A histidine of the target, a NadR/Ttd14 AAA domain-containing protein from Chloroflexota, sat at the heart of this binding site, with tyrosines, arginines and a few nonpolar side chains around it. The binder was a helical minibinder of 94 residues.

Target sequence: MTSSDTRYEIRDTSGEGRQPRMVDRPLITDHRPPATVLPLRIAVVGPCASGKSTLVAALRAAGYEARHPAQEHSYVPDMWRRLVDPDVLIYLDLSHEAYQQRRPKDDAGPDYLAMQRERLAHARAHADLVVDTSGMTAEAVRAYVLAALA

Starting binder sequence: GNKKKIKKIKKATKKLLKKMLKAGGDKKTKKKAKKKAMKLLNKIEDEIDFDDLTLEELEIINAAIAVLDSILHGEIEELIESPEFEEYIEVLNN

Here is the predicted structure of the unmutated complex.
């Protein structure tokens, strides 16, 4: 039973955050507008530590209009759409184990990642590209995403 | 309507962020800031009708929520070092 007082709460207990199976990502479609006609507007979403900021910087350097709305922090399910209204929505995911490896000092625990995934559920359902970053370097993610957008 | 509420949220968020940055390693100050962040986040959720916000107001609320949630969960140091922090500060100071 979840308490209504837990929408935003101070957490200092570890939870049992079994992640949903994220390996079954949607297939990338070839229905993309040509990049040379209009600048693509790209939103990048994902849990904390998923590499959103690094990817956005790479996409901006490549000439895209990219940003990362704070969907993982927002109780508003479709904040990403309200703020950005992107042509392409990219979802970066990671396992709990990868989260812990990237943020070993983080005391938030697995419940925080699970909460962020709930906030991201609407974006995940609408993502054009889903990338599980758990076993990838930032450069591998960059290369993969840029190839998919071309 | 929402303009006064958004202005108050923006000001309260900036004040709390400044207090958190000054805290150093002081556990008591950090615990107090997390409690205030929690209360302000719940106030936003309870009082703000997102269907009535302009894009400018949505940007302010998005920045406020990101900062406050990071304070609440002890991730403000990570946020400060991220490139997105400059965007949030510009919006909150605007």
């Amino acid at each position: 039973m979840t308490s209504s007082d837990t929408r935003y709460e101070i957490r200092d207990t570890s939870g049992e955050g079994r992640q949903p199976r994220m390996v079954d990502r949607p297939l990338i479609t070839d229905h993309r507008p040509p990049a040379t006609v209009l600048p693509l507007r790209i939103a990048v979403v994902g849990p904390c530590a998923s590499g959103k900021s690094t990817l956005v910087a790479a996409l901006r350097a490549a000439g895209y209009e990219a940003r990362h709305p704070a969907q993982e922090h927002s109780y508003v399910p479709d904040m990403w759409r309200r703020l950005v209204d992107p042509d392409v929505l990219i979802y970066l995911d990671l396992s709990h184990e990868a989260y812990q490896q990237r943020r070993p000092k983080d005391d938030a625990g697995p419940d925080y990642l699970a909460m962020q995934r709930e906030r991201l559920a609407h974006a995940r359902a609408h993502a054009d590209l889903v990338v599980d970053t758990s076993g990838m370097t930032a450069e591998a993610v960059r290369a993969y995403v840029l190839a998919a957008l071309a | 309507g929402n303009k006064k509420k958004i202005k108050k949220i923006k000001k309260a968020t900036k004040k709390l962020l400044k207090k958190m940055l000054k805290a150093g390693g002081d556990k008591k100050t950090k615990k107090k800031a997390k409690k205030k962040a929690m209360k302000l986040l719940n106030k936003i959720e309870d009082e703000i009708d997102f269907d009535d916000l302009t894009l400018e107001e949505l940007e302010i609320i998005n920045a406020a929520i990101a900062v406050l949630d990071s304070i609440l969960h002890g991730e403000i140091e990570e946020l400060i070092e991220s490139p997105e922090f400059e965007e949030y500060i510009e919006v909150l100071n605007n």

That histidine, the target's His73, lay against the binder's third helix, which also reached the target's Arg82, Leu83 and Tyr112. The binder's second helix met a target loop running from Arg7 to Ile10. All structures and outcomes here were computational predictions, not experimental measurements. Each variant carried two substitutions in the binder and was compared with the baseline, the best design up to that point.

## Variant 1: K35M and M38D

With K35M and M38D, the design ranked lower. The binder's Met38 had rested against the target's Glu9, and Lys35 had grazed its Ile10. Neither replacement kept a steady contact, and the binder shifted, losing salt bridges to the target's Arg82 and Arg119. An aspartate near Glu9 may have been repelled, although K35M could have contributed too.

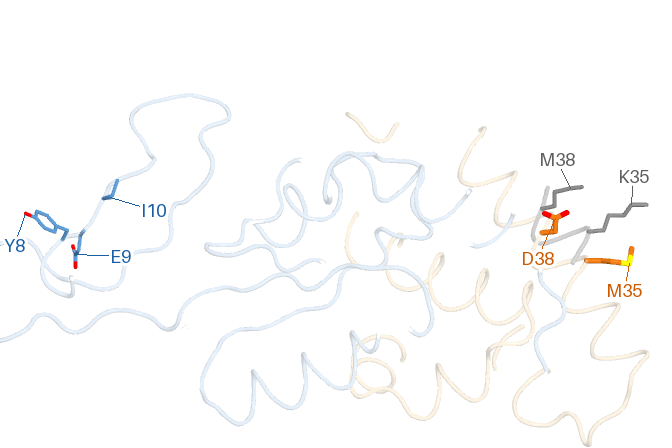
M38D and K35M near the target's Tyr8, Glu9 and Ile10, with old side chains in gray, new ones in orange and target residues in blue. Dashes in these pictures mark polar contacts in a single prediction; the text follows the consensus of the predictions, so the two can differ.

## Variant 2: K35I and L58N

The calculation strongly disfavored K35I with L58N and found no reliable binding arrangement. In the third helix, the binder's Leu58 had lain against the target's Arg82, whose long stem offers a nonpolar surface. Asparagine is polar and would cover that surface poorly. This seemed a likelier cause than the change at the peripheral Lys35, but the two were not separated.

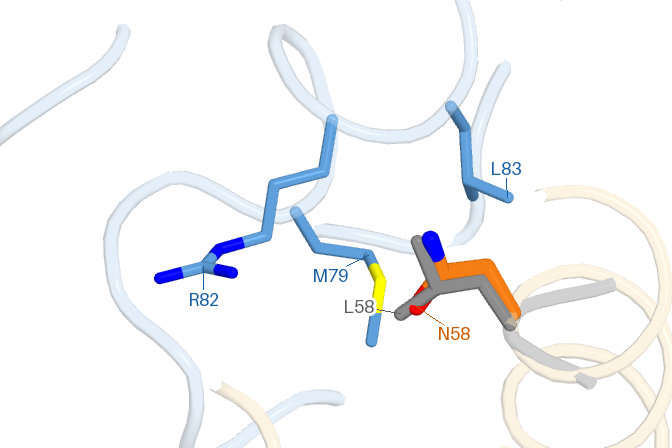
L58N by the target's Met79, Arg82 and Leu83, with the variant overlaid on the earlier design's pose.

## Variant 3: L58F and L72P

L58F and L72P together ranked far lower, and the binder could not be placed with confidence. Phenylalanine kept position 58 nonpolar but brought a broad, rigid ring to the target's Arg82. Proline replaced a leucine that had touched the target's Glu9 and Ile10, and it tends to distort helices. Either could have upset the interface.

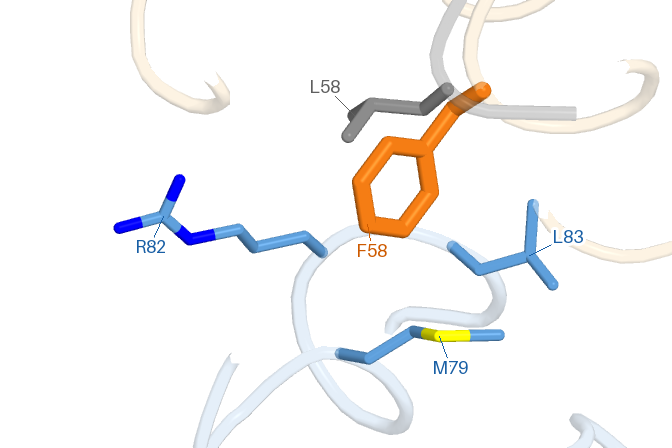
L58F beside the target's Met79, Arg82 and Leu83.

## Variant 4: L58I and A66K

The variant carrying L58I and A66K was predicted to bind much more weakly. Its placement was too uncertain to read contacts from. Isoleucine branches closer to the backbone than leucine and may have fitted the target's Arg82 less well, while lysine put a long, charged chain where the binder's Ala66 had sat against the target's His73.

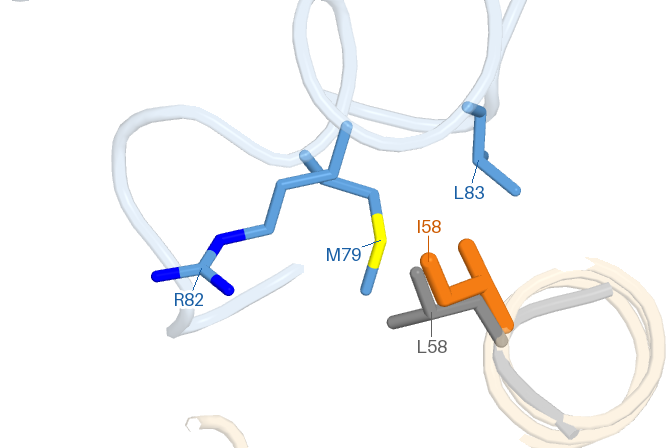
L58I near the target's Met79, Arg82 and Leu83, with the variant superimposed on the earlier design's pose.

## Variant 5: E45R and H73K

E45R with H73K was disfavored by the calculation. The binder's Glu45 had formed a salt bridge with the target's Arg7, and arginine lost it while still touching the target's Tyr75. The binder's Lys73 leaned on the target's Tyr112, as the histidine had. The binder also moved, giving up a salt bridge to the target's Arg82 and a hydrogen bond to Tyr112. Charge reversal beside Arg7 was a plausible cause.

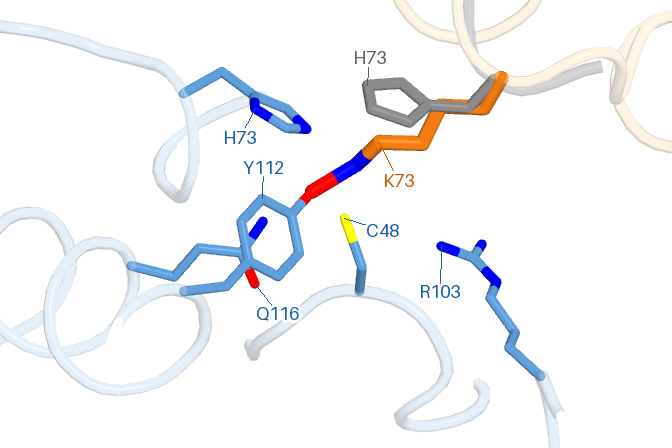
H73K among the target's Cys48, His73, Arg103, Tyr112 and Gln116, with the old binder overlaid on the new pose.

## Variant 6: L55I and L72M

Weaker binding was predicted for L55I and L72M. The binder's Leu55 had packed against the target's Leu83, but isoleucine only brushed it and Arg82. Methionine at position 72 did not maintain the leucine's contacts with the target's Glu9 and Ile10. Both replacements were nonpolar, which suggested that shape mattered at one or both positions.

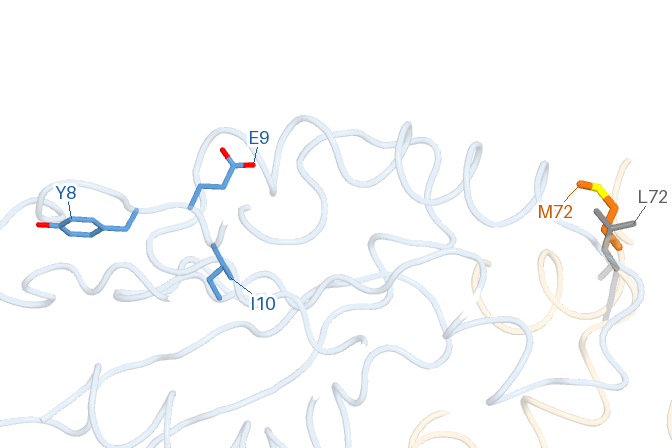
L72M next to the target's Tyr8, Glu9 and Ile10.

## Variant 7: M38F and Y88L

M38F and Y88L left the ranking about the same, and the starting design remained the baseline. Phenylalanine lost the methionine's contact with the target's Glu9, and leucine lost the tyrosine's faint touch on the target's His68 and Ala70. These contacts therefore seemed dispensable. The drop in variant 1 probably involved more than the removal of the binder's Met38.

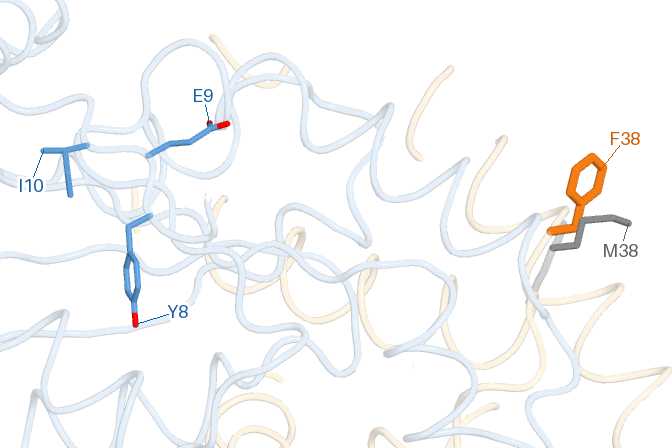
M38F near the target's Tyr8, Glu9 and Ile10.

## Variant 8: L41I and L55F

Combining L41I with L55F sent the design far down the ranking, with no dependable model of the complex. The binder's Leu41 had rested on the target's Tyr8, and Leu55 on its Leu83. Earlier branching at one position or extra bulk at the other may have spoiled the fit, but there were no new contacts to check this against.

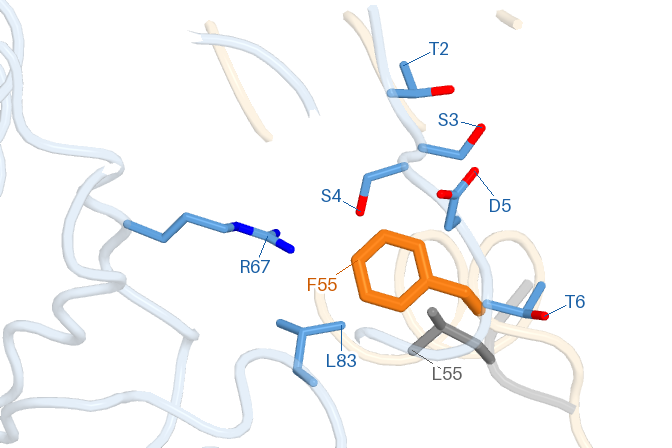
L55F with the target's Thr2 to Thr6, Arg67 and Leu83.

## Variant 9: A66V and E75P

A66V with E75P was predicted to bind more tightly and became the baseline. Valine kept the alanine's contact with the target's His73 and also reached its Ala70, perhaps filling spare room. The binder's Glu75, in a loop, had bonded to the target's Tyr99 and Arg103 and touched Tyr112, but had lain close to the negatively charged Asp106. Proline gave up those contacts and settled against Asp106 instead. Nearby, the binder's Ile65 traded the target's His73 for Tyr75. Added packing, relief of repulsion or both could have explained the gain.

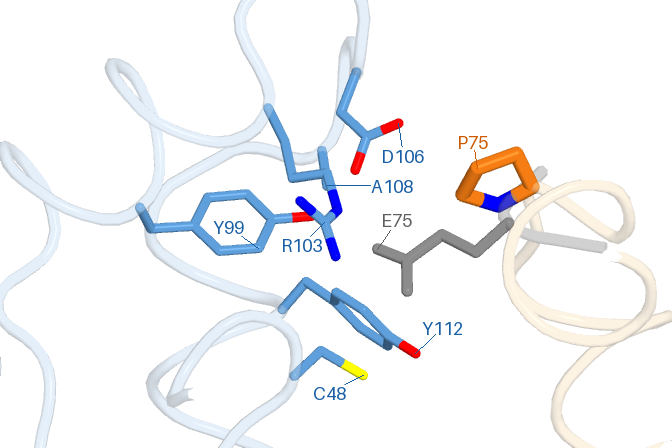
E75P among the target's Cys48, Tyr99, Arg103, Asp106, Ala108 and Tyr112.

## Variant 10: L58Y and S70R

Against the new baseline, L58Y and S70R ranked much lower. The binder's Leu58 had been touching the target's Met79, Arg82 and Leu83. Tyrosine added a hydrogen bond to Arg82 but lost Leu83 as the binder shifted. Arginine, replacing a serine that grazed the target's His73, bonded to its Asp106 and Tyr112 while approaching the positive Arg103. The new polar bonds evidently did not offset the costs.

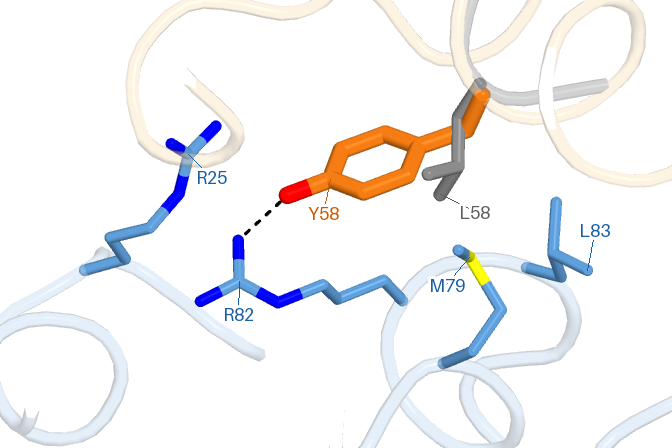
L58Y by the target's Arg25, Met79, Arg82 and Leu83, with the old binder superimposed on the new pose.

## Variant 11: S70R and S82D

The calculation neither favored nor disfavored S70R with S82D, so the baseline stood. The binder's Arg70 now lay against the target's His73, still near Arg103, and position 82 made no steady contact before or after. A shift in pose brought the binder's Tyr88 onto the target's His68 and Ala70 but broke contacts with its Asp106 and Ser53. Since arginine was tolerated here, L58Y became the likelier cause of the drop in variant 10.

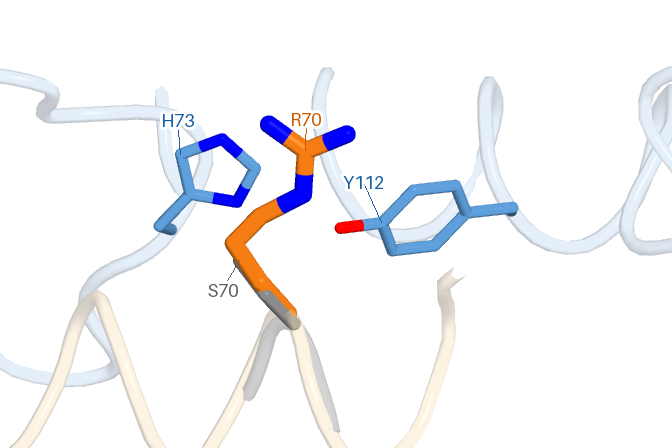
S70R near the target's His73 and Tyr112, with the old binder overlaid on the new pose.

## Variant 12: N62D and I65E

N62D and I65E were heavily disfavored, and no trustworthy pose emerged. The binder's Asn62 had lain against the target's Met79 and Leu83, and Ile65 against its Ser74 and Tyr75. Both substitutions put negative charge against uncharged surface, where a carboxylate would probably shed water without finding a partner.

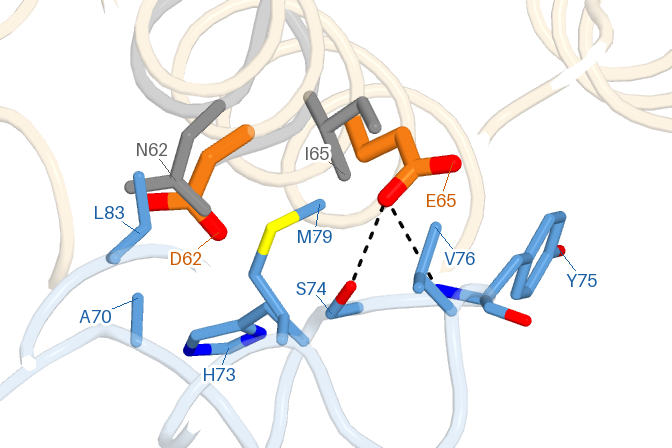
I65E and N62D facing the target's Ala70, His73 to Val76, Met79 and Leu83.

## Variant 13: I65E and E84Q

Predicted binding was far weaker with I65E and E84Q. The binder's Glu65 lost the isoleucine's contact with the target's Tyr75 and only skimmed Ser74 and Met79. Gln84 kept neither of the glutamate's hydrogen bonds, to the target's Ser53 and His68. The binder moved, and its Phe50 and Leu58 lost some packing. Both variants containing I65E fared badly, which pointed to a need for nonpolar surface there, though neither tested it alone.

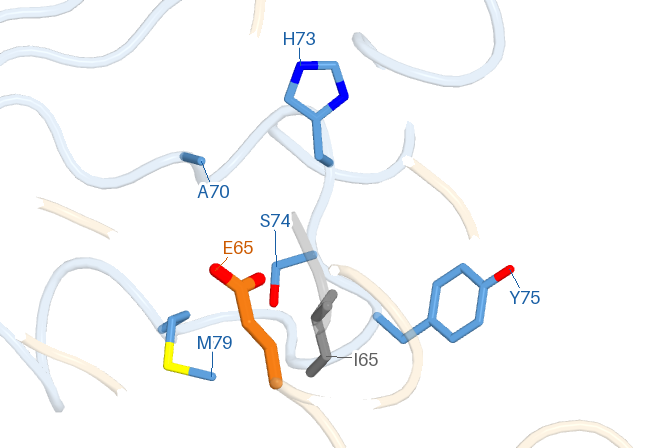
I65E beside the target's Ala70, His73, Ser74, Tyr75 and Met79.

## Variant 14: T29A and P75S

T29A and P75S made no appreciable difference to the ranking and were not carried forward. The binder's position 29 had no steady target contact in either form. Serine lost the proline's contact with the target's Asp106 and lightly touched its His73 and Tyr112. Proline thus seemed inessential, and any benefit of E75P may have come from removing the glutamate.

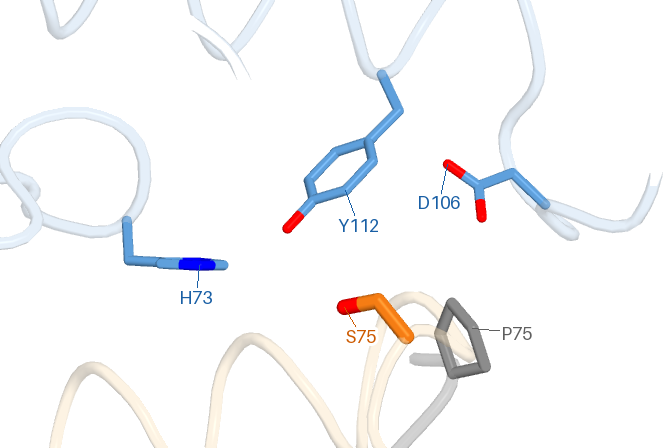
P75S near the target's His73, Asp106 and Tyr112.

## Variant 15: F50V and S70R

The calculation favored F50V with S70R, and this variant became the baseline. The binder's Phe50, in a loop, had covered the target's Tyr75, Val76 and Met79, whereas the smaller valine touched Val76 and Arg82. As the binder shifted, its Ile44 packed against Tyr75 and the backbone of its Ile48 formed a hydrogen bond to the same residue. Arg70 again rested on the target's His73, near Arg103. S70R had brought no gain in variant 11, so valine may have helped by making room around Tyr75, but it was never tested alone.

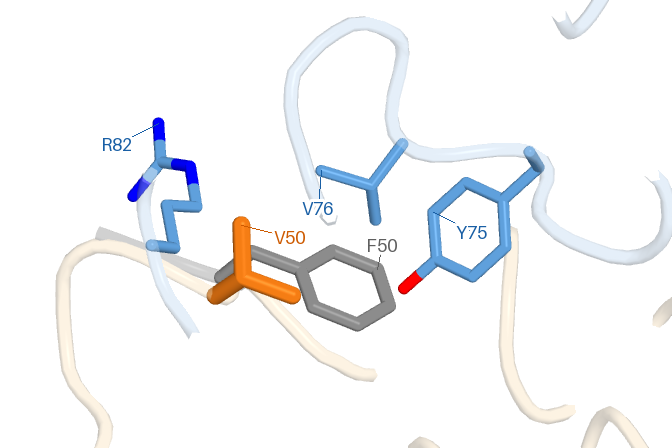
F50V by the target's Tyr75, Val76 and Arg82, with the old binder superimposed on the new pose.

## Variant 16: L58Y and E84Q

L58Y with E84Q ranked far below that baseline. Tyrosine kept the leucine's contacts with the target's Met79, Arg82 and Leu83 and added a hydrogen bond to Arg82. Glutamine still bonded to the target's His68 but no longer to Ser53. Elsewhere, the binder's Asp46 lost its salt bridge to the target's Arg7, and Val50 exchanged Arg82 for Tyr75. These modest changes did not readily explain so large a drop.

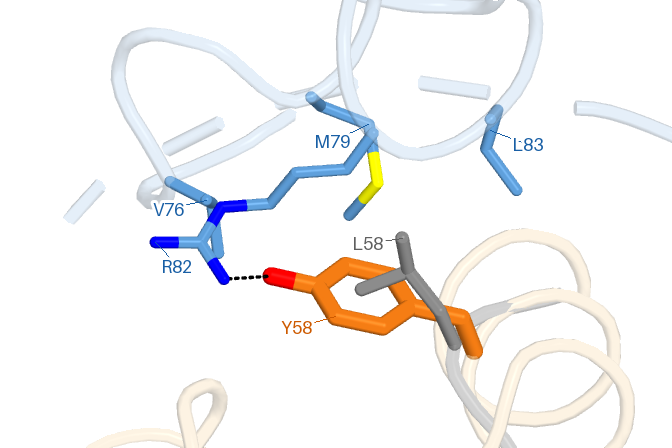
L58Y beside the target's Val76, Met79, Arg82 and Leu83.

## The resulting design

Variant 15 was the best overall, carrying F50V, A66V, S70R and E75P. It ranked far higher than the starting design, and its interface was predicted with confidence.

Final binder sequence: GNKKKIKKIKKATKKLLKKMLKAGGDKKTKKKAKKKAMKLLNKIEDEIDVDDLTLEELEIINAAIVVLDRILHGPIEELIESPEFEEYIEVLNN

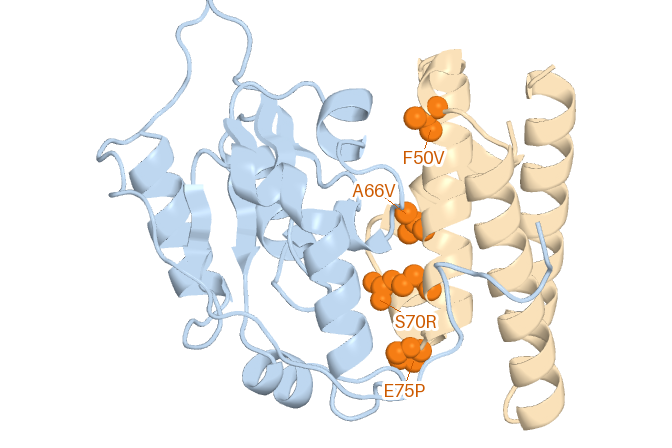
The whole final complex, with the target in pale blue, the binder in pale orange and the side chains that differ from the start as orange spheres.

The predictions favored a binder that covered the target's Met79, Arg82 and Leu83 with leucines at positions 55 and 58, alongside an uncharged Asn62. Every variant that replaced Leu58 ranked far lower, although each had a second substitution. The best design also set Leu41 against the target's Tyr8, Leu72 against Ile10, and Ile44 and Ile65 against Tyr75, with compact valines at position 50 by Val76 and position 66 by His73.

Acidic binder residues supplied the main polar contacts: Glu45 and Asp46 with the target's Arg7, Asp51 with Arg82, Glu59 with Arg67, Glu78 with Arg103, Glu84 with Ser53 and His68, and Asp69 with His73, Tyr112 and Arg119. Of these, only Glu45 and Glu84 were varied, and the calculation preferred the designs that kept them. It also favored an uncharged residue at position 75, near the target's Asp106, and accepted arginine at position 70. On this paired evidence, the changes to avoid were acids at positions 38, 62 and 65, positive charge at 45 and 66, and reshaping the interface leucines, even with other nonpolar side chains.